The target is the O-GlcNAc transferase C-terminal domain-containing protein from Oleiharenicola lentus.

Target sequence: MLFVSAANFYKITPEMLELWARLLAAVPGARLLLHPLNDNGSSPYPIKRFCAEFDHVLEAHGVAPERLIVSSIRFPSCTDAGELLKLGDVYLDTHSFAGVHVAADALEHGLPVVTCEGGTFRSLTGAALLRSLGLDELIVSNDEAYLALCSELAYEPAYRAYFRSRITATAVSA

Starting minibinder: PSEADLRREIRGRLERVAREIRAQGREPREPVSDELVDEMFQEYMPFRRRGRIRLFVRMLEVLMN

Computed backbone of the complex, before any changes:
Amino acid sequence: MLFVSAANFYKITPEMLELWARLLAAVPGARLLLHPLNDNGSSPYPIKRFCAEFDHVLEAHGVAPERLIVSSIRFPSCTDAGELLKLGDVYLDTHSFAGVHVAADALEHGLPVVTCEGGTFRSLTGAALLRSLGLDELIVSNDEAYLALCSELAYEPAYRAYFRSRITATAVSA
Amino acid sequence: PSEADLRREIRGRLERVAREIRAQGREPREPVSDELVDEMFQEYMPFRRRGRIRLFVRMLEVLMN
Repeated sequence: MLFVSAANFYKITPEMLELWARLLAAVPGARLLLHPLNDNGSSPYPIKRFCAEFDHVLEAHGVAPERLIVSSIRFPSCTDAGELLKLGDVYLDTHSFAGVHVAADALEHGLPVVTCEGGTFRSLTGAALLRSLGLDELIVSNDEAYLALCSELAYEPAYRAYFRSRITATAVSA
Repeated sequence: PSEADLRREIRGRLERVAREIRAQGREPREPVSDELVDEMFQEYMPFRRRGRIRLFVRMLEVLMN
């Protein structure tokens, strides 16, 4: 079981790190693959500091550091970055600041996308994407629902396959 | 098309959606502002690059309603 996100560093708040650590603790067989660099590759956010911060959060939750995989590879094209998304089973959107165009890339590869909507514009774009495609079941409104849905998708392969089938039938590239 | 042309297109689409919502006796979720146009432009460019313009337009409709 592999959770994946390509949200940029600045979309991954300390609260988001905490929530993902809780998810990995709740799903002991899962790993998390992150690609937290944007396409231009000029972000000033140091990847070593990010990894150290997340490793500390994971340790606090009893999660081995090997459960986290952080890609620092700079891809020459969006197509190459999309190959990392193909490795995943479930795409994790970020909240307070959703990553809508990378979530669309994940959907194009057949990945269920889980998003949490809030009251602000930046927290609604992931939900707007899923609603536009008739995938409202993947929208949650709080952290506990986020954990519950991600855990259900992790433990129930038939439920993942159901969403993968519906997603591959959508016109993401139209 | 220039950046200014694309921004005008996005503003025009947002204003059309807002007019349709008001014609139904409701108010759009967000006013059409320079800030909203700027934020939508940032998301529009990656969508346009990937050939996802129709999906983007539908997202604008959902977001404003």

All structures and binding outcomes here are a computer model's predictions about the interface, not measurements.

The first mutant puts proline in place of the binder's Val62, and predicted affinity decreases. Valine, in helix 3, rests against the target's Ala128 and Arg131. Proline reaches only Ala128, and the backbone of nearby binder Met59 loses its hydrogen bond to target Ser132. Having a rigid ring and no amide hydrogen, proline probably distorts this turn of helix. The starting design remains the incumbent, the best design so far and the parent of the next mutant.

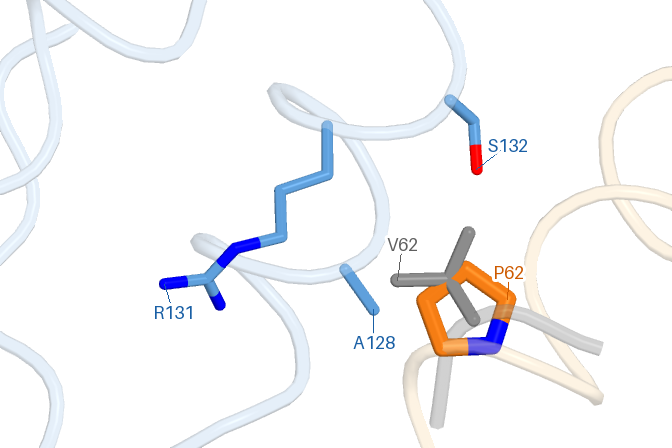
Proline in place of Val62 near target Ala128, Arg131 and Ser132, with the old side chain gray, the new one orange and target residues blue. Dashes in these pictures mark polar contacts in a single prediction; some don't hold up in repeat predictions, and the text doesn't count them.

Leucine in place of Pro46, in binder helix 2, is disfavored by the calculation. Both side chains touch target His101, but binder Glu43 loses its hydrogen bond to that histidine, and binder Met59 parts from target Val100. Leucine usually suits a helix better than proline, yet this proline may set a local shape that positions the surrounding contacts.

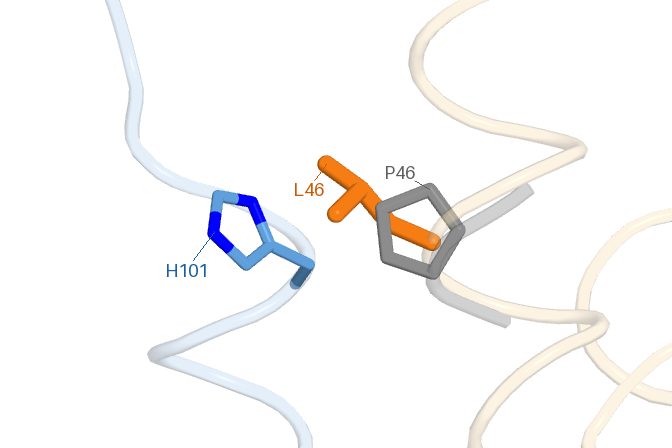
Leucine in place of Pro46, beside target His101.

With phenylalanine in place of Arg50 and glutamine in place of Met59, the mutant is expected to be a far weaker binder. Arg50 ordinarily forms salt bridges with the target's Asp105 and Glu108, while Met59 lies against its Val100 and Leu129. The mutant cannot be placed reliably on the target. Losing charge beside an acidic patch and adding polarity at a hydrophobic one are both plausible costs, and they cannot be separated here.

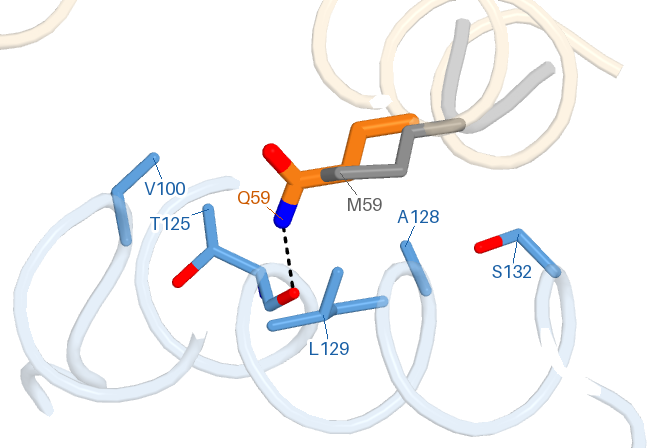
Glutamine in place of Met59, with target Val100, Thr125, Ala128, Leu129 and Ser132.

Leucine in place of Arg29, together with phenylalanine in place of Leu63, is predicted to be strongly deleterious. In the incumbent, Arg29 reaches from a loop to target Leu124, and Leu63 of helix 3 nestles among target Phe121, Leu124, Thr125 and Ala128. No dependable bound arrangement emerges for the mutant. A rigid ring may fit poorly in the leucine's niche, although the loop mutation could also be responsible.

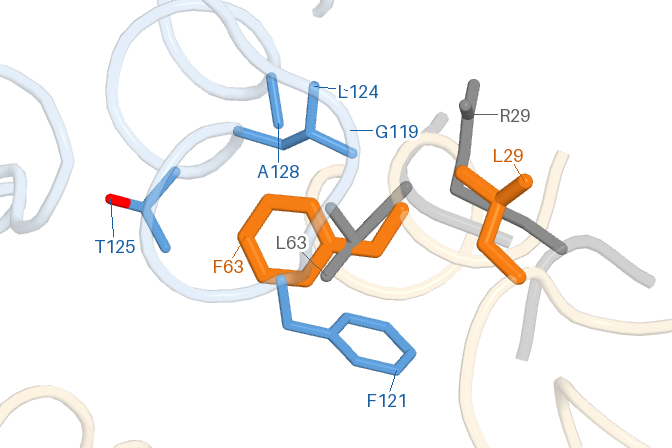
Phenylalanine in place of Leu63 and leucine in place of Arg29, with target Gly119, Phe121, Leu124, Thr125 and Ala128.

Leucine in place of Val62 is predicted to be neutral. The longer side chain keeps target Ala128 and Arg131 and also reaches Ser132, while binder Gly51 gains a backbone hydrogen bond with target Ala174. The site evidently has room for a larger aliphatic group, but the added contacts bring no clear benefit, and valine stays.

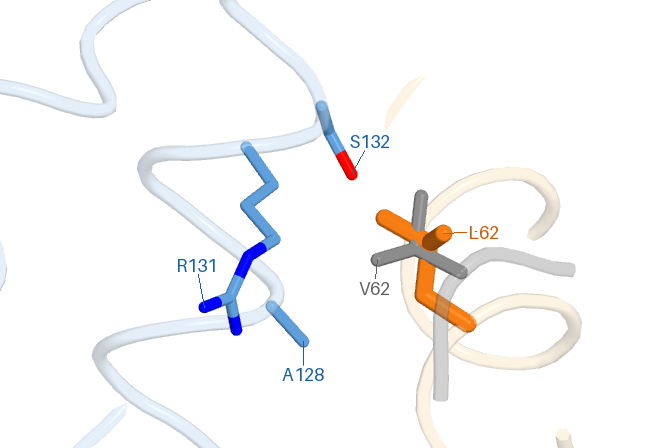
Leucine in place of Val62, with target Ala128, Arg131 and Ser132.

When the binder carries serine in place of Glu43 and glycine in place of Val62, the modelled interaction gets much weaker. Glu43, in helix 2, touches target Val100 and hydrogen-bonds to His101, whereas serine makes no lasting contact. Glycine only grazes target Ala128, and the bond from binder Met59 to target Ser132 disappears. Both mutations strip away contact surface, and glycine may also loosen the helix.

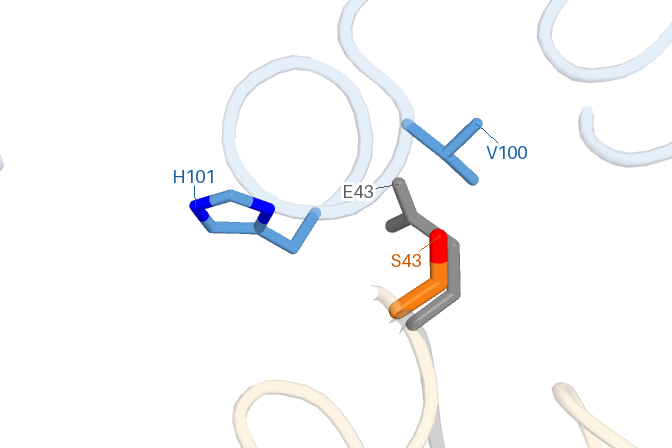
Serine in place of Glu43, with target Val100 and His101.

Asparagine in place of Glu43 and lysine in place of Arg52 together decrease predicted affinity. Asparagine retains target Val100 but not the hydrogen bond to His101. Arg52, in helix 3, lies along target Ala104, Asp105 and Val172 and pairs with the charges of Asp105 and Glu108; lysine keeps only the Glu108 salt bridge. Conserving charge thus fails to conserve the packing, though either mutation could account for the decline.

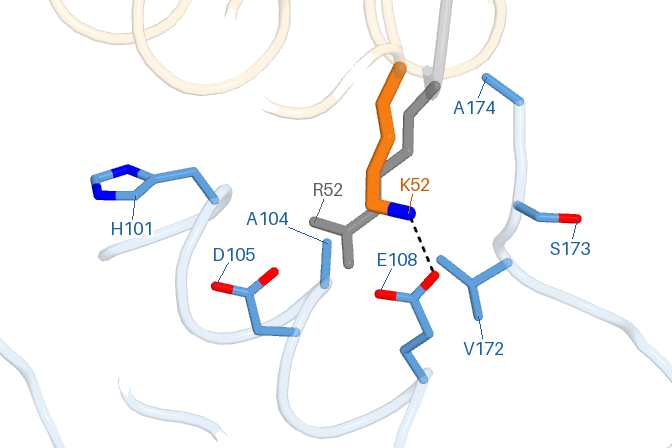
Lysine in place of Arg52, among target residues including Ala104, Asp105, Glu108 and Val172.

The mutant with isoleucine in place of Val62 and tryptophan in place of Leu63 is expected to be a weaker binder. Isoleucine trades target Ala128 for Ser132. Tryptophan leaves most of the leucine's niche to lie along target Arg122, Ser123 and Leu124, hydrogen-bonding to the Arg122 backbone. Binder Glu30 and Glu39 also engage Arg122, but binder Arg29 and Leu36 lose their hold on target Leu124 and Phe121. The bulky indole appears to rearrange this end of the interface.

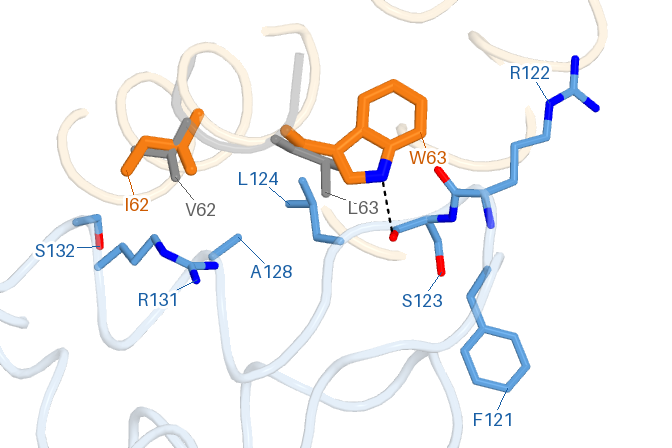
Tryptophan in place of Leu63 and isoleucine in place of Val62, with target Phe121 through Leu124, Ala128, Arg131 and Ser132.

With lysine in place of Leu55, predicted affinity decreases sharply. This helix 3 leucine sits against the target's Leu129, Leu133 and Val172, and its backbone bonds to that of Ala174. The model finds no convincing placement for the mutant. Since the mutation stands alone, the loss belongs to position 55, most likely because burying a charge among nonpolar side chains is costly.

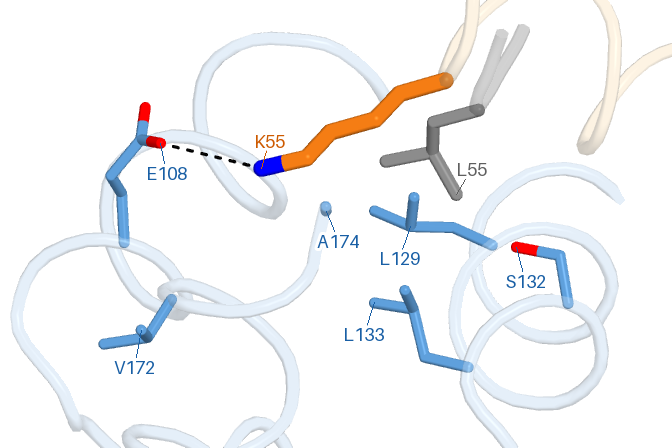
Lysine in place of Leu55, among target residues including Leu129, Leu133, Val172 and Ala174.

Aspartate in place of Glu43, paired with phenylalanine in place of Leu55, is heavily disfavored by the calculation. Aspartate stays on target Val100 but exchanges the His101 hydrogen bond for a salt bridge with Arg122. Phenylalanine keeps the leucine's hydrophobic partners and adds target Ala104, yet loses the backbone bond to Ala174; binder Met59 also loses its bond to target Ser132. Crowding by the ring is possible, but the contacts do not readily explain so large a drop.

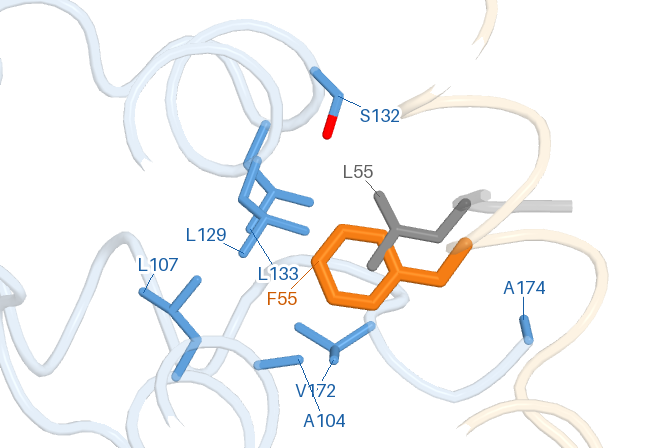
Phenylalanine in place of Leu55, among target residues including Ala104, Leu129, Leu133 and Val172.

With phenylalanine in place of Glu30 and tyrosine in place of Arg52, the modelled interaction gets stronger. Glu30, in a loop, has no persistent partner, whereas phenylalanine settles against target Thr120, Phe121 and Leu124. Tyrosine gives up the arginine's salt bridges but hydrogen-bonds to target Asp105 and contacts Ala104, Glu108, Val172 and Ser173. Binder Arg50 gains packing against target Cys78, His101 and Asp105. Either ring could help by covering nonpolar surface, and both pass into the new incumbent.

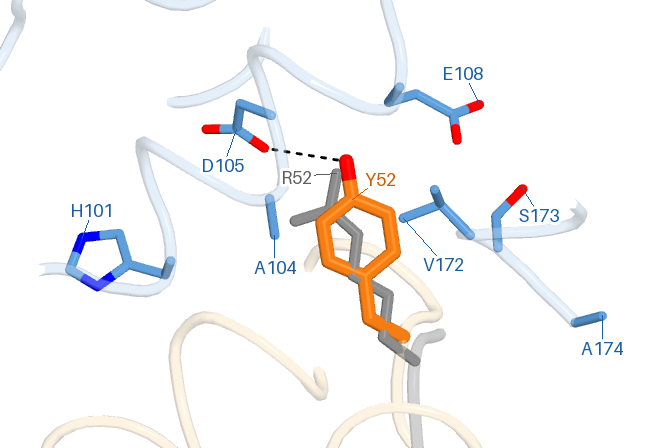
Tyrosine in place of Arg52, among target residues including Ala104, Asp105, Glu108, Val172 and Ser173.

Phenylalanine in place of Arg29 and glutamine in place of Gly51 are together predicted to be highly deleterious. Arg29 only brushes target Leu124 in the incumbent, while Gly51, in the loop before helix 3, makes a backbone hydrogen bond with target Ala174. The mutant's position on the target is uncertain. That turn may need a conformation that glycine adopts most easily, but the added ring cannot be excluded as the cause.

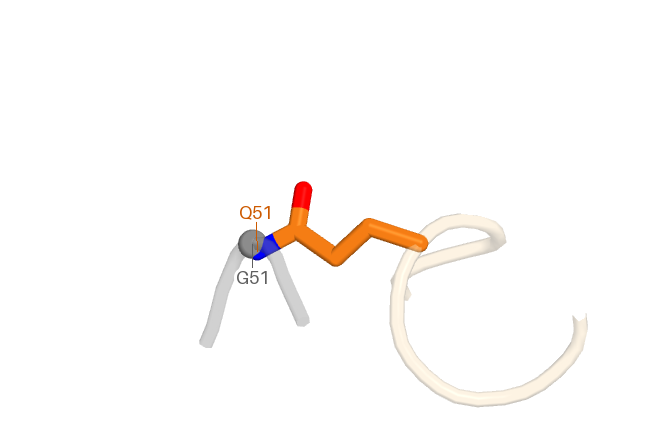
Glutamine in place of Gly51, laid onto the earlier design's pose, with no target residue near enough to be drawn.

Threonine in place of Arg54, combined with glutamate in place of Leu55, lowers predicted affinity. The arginine touches target Ala174 and hydrogen-bonds to its backbone, and the leucine meets target Leu129 and Leu133. Neither replacement maintains a contact, and binder Tyr52 loses target Val172 and Ser173. Alongside the lysine result, this suggests that position 55 is ill suited to a charge of either sign, though threonine may share the cost.

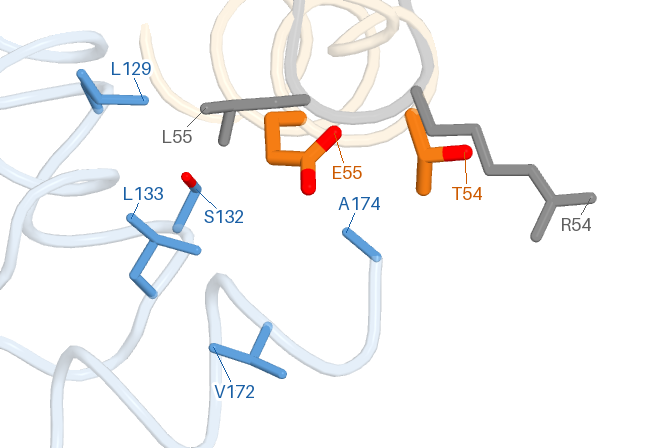
Glutamate in place of Leu55 and threonine in place of Arg54, with target Leu129, Ser132, Leu133, Val172 and Ala174.

A mutant bearing isoleucine in place of Arg29 and phenylalanine in place of Arg49 is disfavored by the calculation. Position 29 loses its faint contact with target Leu124, while position 49, in helix 2, goes from skimming target Cys78 to resting on it. These small changes leave the decline unexplained.

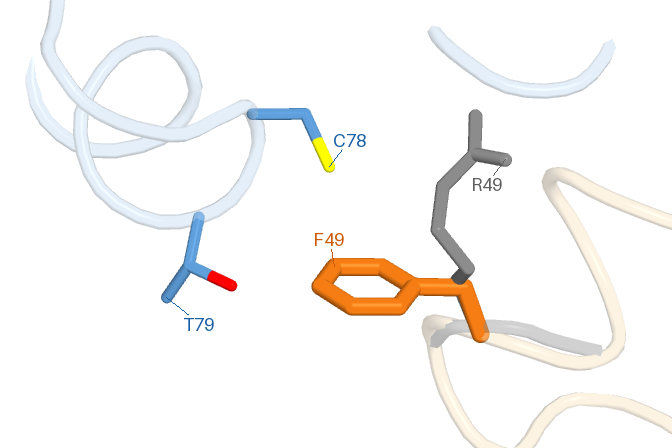
Phenylalanine in place of Arg49, with target Cys78 and Thr79.

Glutamine in place of Glu43 and isoleucine in place of Val62 leave predicted affinity essentially unchanged. Glutamine lacks the glutamate's hydrogen bonds to target His101 and meets that residue and Val100 only lightly. Isoleucine adds target Ser132 to the valine's partners, as binder Met59 loses its bond to that serine. Unless the two mutations offset each other, the His101 hydrogen bonds seem dispensable. Neither mutation is kept.

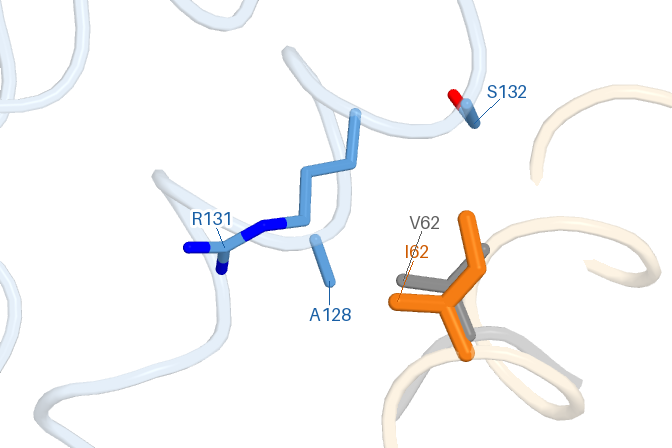
Isoleucine in place of Val62, with target Ala128, Arg131 and Ser132.

Given aspartate in place of Glu35 and valine in place of Leu63, the modelled interaction weakens. Each side chain is shortened by a carbon. Position 35, in helix 2, no longer reaches target Phe121, and valine keeps Phe121 but falls short of Leu124 and Ala128. With the chemical character preserved at both sites, lost reach is a likely explanation.

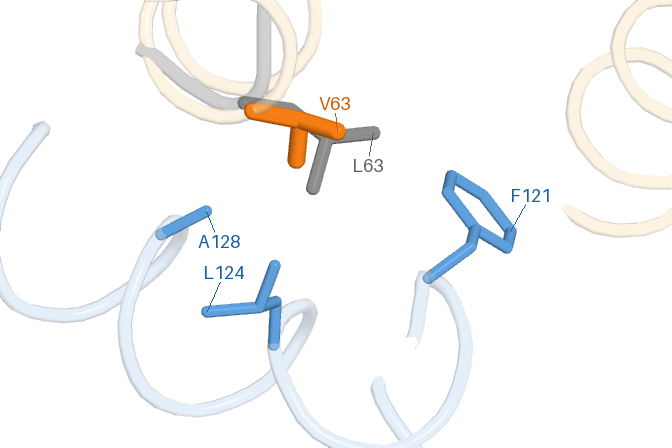
Valine in place of Leu63, with target Phe121, Leu124 and Ala128.

Tyrosine in place of Leu36 and lysine in place of Leu63 are expected to make a much weaker binder. In the incumbent, these leucines approach target Phe121 from helices 2 and 3; for the mutant, no trustworthy complex is obtained. Extra bulk or a charge could each disrupt this hydrophobic cluster.

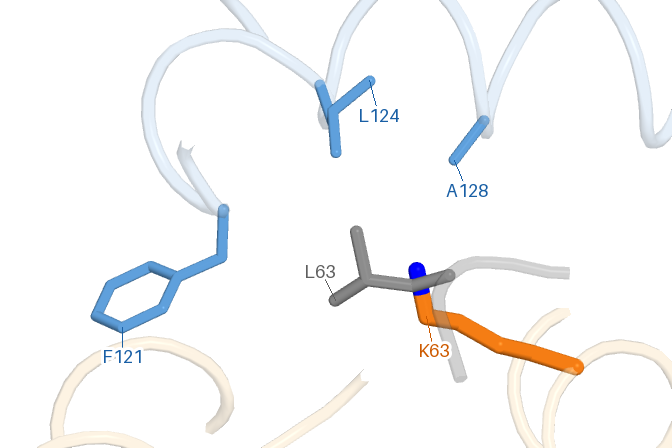
Lysine in place of Leu63, laid onto the earlier design's pose, with target Phe121, Leu124 and Ala128.

Valine in place of Leu36, along with lysine in place of Arg58, is predicted to be beneficial. Valine still touches target Phe121, and lysine, in helix 3, reproduces the arginine's contact with target Ser132 and the hydrogen bond to its backbone. Binder Leu63 regains target Thr125, hinting at a subtly better fit, but the contacts otherwise offer little explanation. Both mutations enter the incumbent.

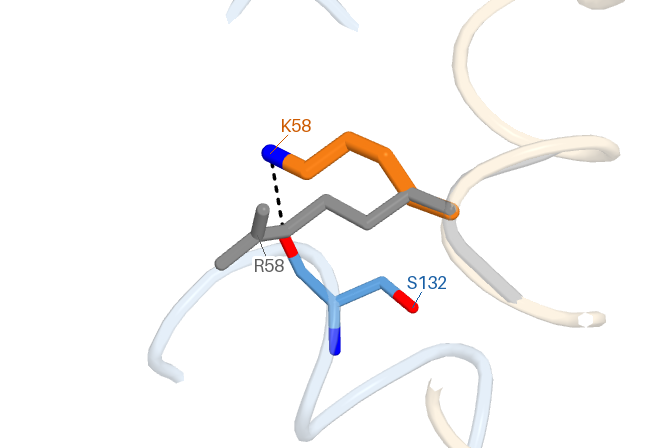
Lysine in place of Arg58, beside target Ser132.

With isoleucine in place of Glu43, predicted affinity increases. Glutamate contacts target Val100 and hydrogen-bonds to both the side chain and backbone of His101. Isoleucine gives up those bonds and fits against target Val100, Phe121 and Thr125. Binder Met59 gains target Ala128, while binder Arg49 loses a salt bridge with target Asp39. A branched hydrocarbon probably suits these largely nonpolar surroundings better than a carboxylate, which must shed water to make its bonds. This mutant becomes the incumbent.

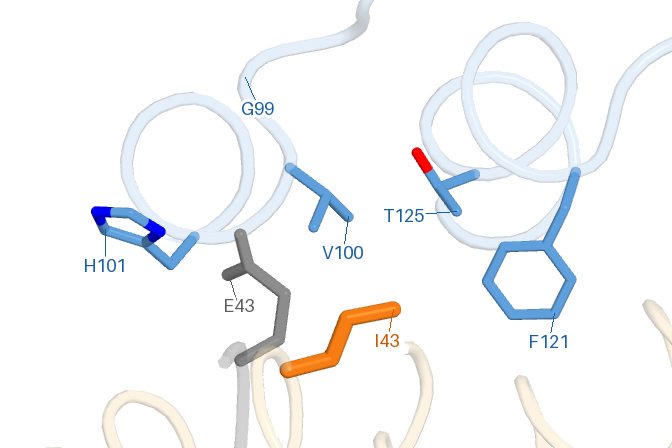
Isoleucine in place of Glu43, with target Gly99, Val100, His101, Phe121 and Thr125.

The best design overall therefore carries Phe30, Val36, Ile43, Tyr52 and Lys58. Its interface is modelled with confidence, and it is expected to be a far stronger binder than the starting design.

Final minibinder: PSEADLRREIRGRLERVAREIRAQGREPRFPVSDEVVDEMFQIYMPFRRRGYIRLFVKMLEVLMN

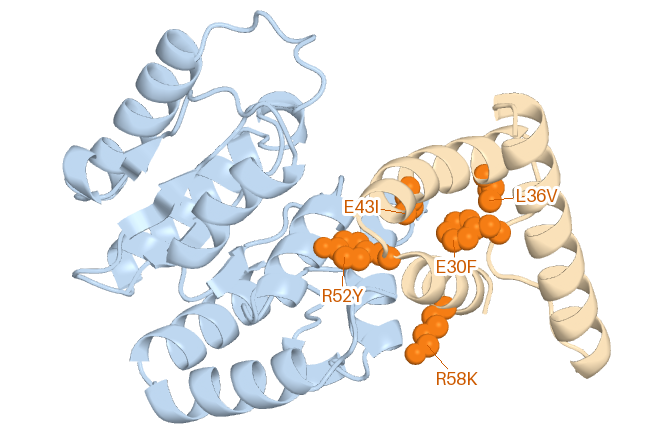
The whole final complex, with the target pale blue, the binder pale orange and side chains that differ from the start as orange spheres.

Against this target, the predictions favor well-fitted hydrophobic coverage of its Val100, Phe121, Leu124, Thr125, Ala128, Leu129 and Leu133. The binder supplies this with aromatic Phe30 and Phe47, flexible Met40 and Met59, and aliphatic Ile43, Leu55 and Leu63. The clearest evidence, from single mutations, supports isoleucine over glutamate at 43 and leucine over lysine at 55. Every replacement of Leu63 is disfavored, although each comes with a second mutation. Position 62 accepts valine or leucine, and apparently isoleucine. Val36 and Lys58 are favored as a pair, though neither is among the final design's main contacts.

At the polar patch around the target's His101 and Asp105, the favored design combines packing with directed bonds. Binder Pro46 rests on His101, positively charged Arg50 bridges to target Asp39 and Asp105, and Tyr52, favored jointly with Phe30, offers both a ring and a hydrogen bond to Asp105. Binder Gly51 and Arg54 hold target Ala174.

The predictions argue against proline at binder position 62, leucine at 46 and charge at 55. Less directly, the double mutants caution against small residues at 43 and 62, short polar ones at 43, a ring at 50 or 55, polarity at 59, a change of size or charge at 63, and replacing Arg29 or Gly51. What they favor is a nonpolar side chain of matching size wherever the target is nonpolar, even at the price of a hydrogen bond.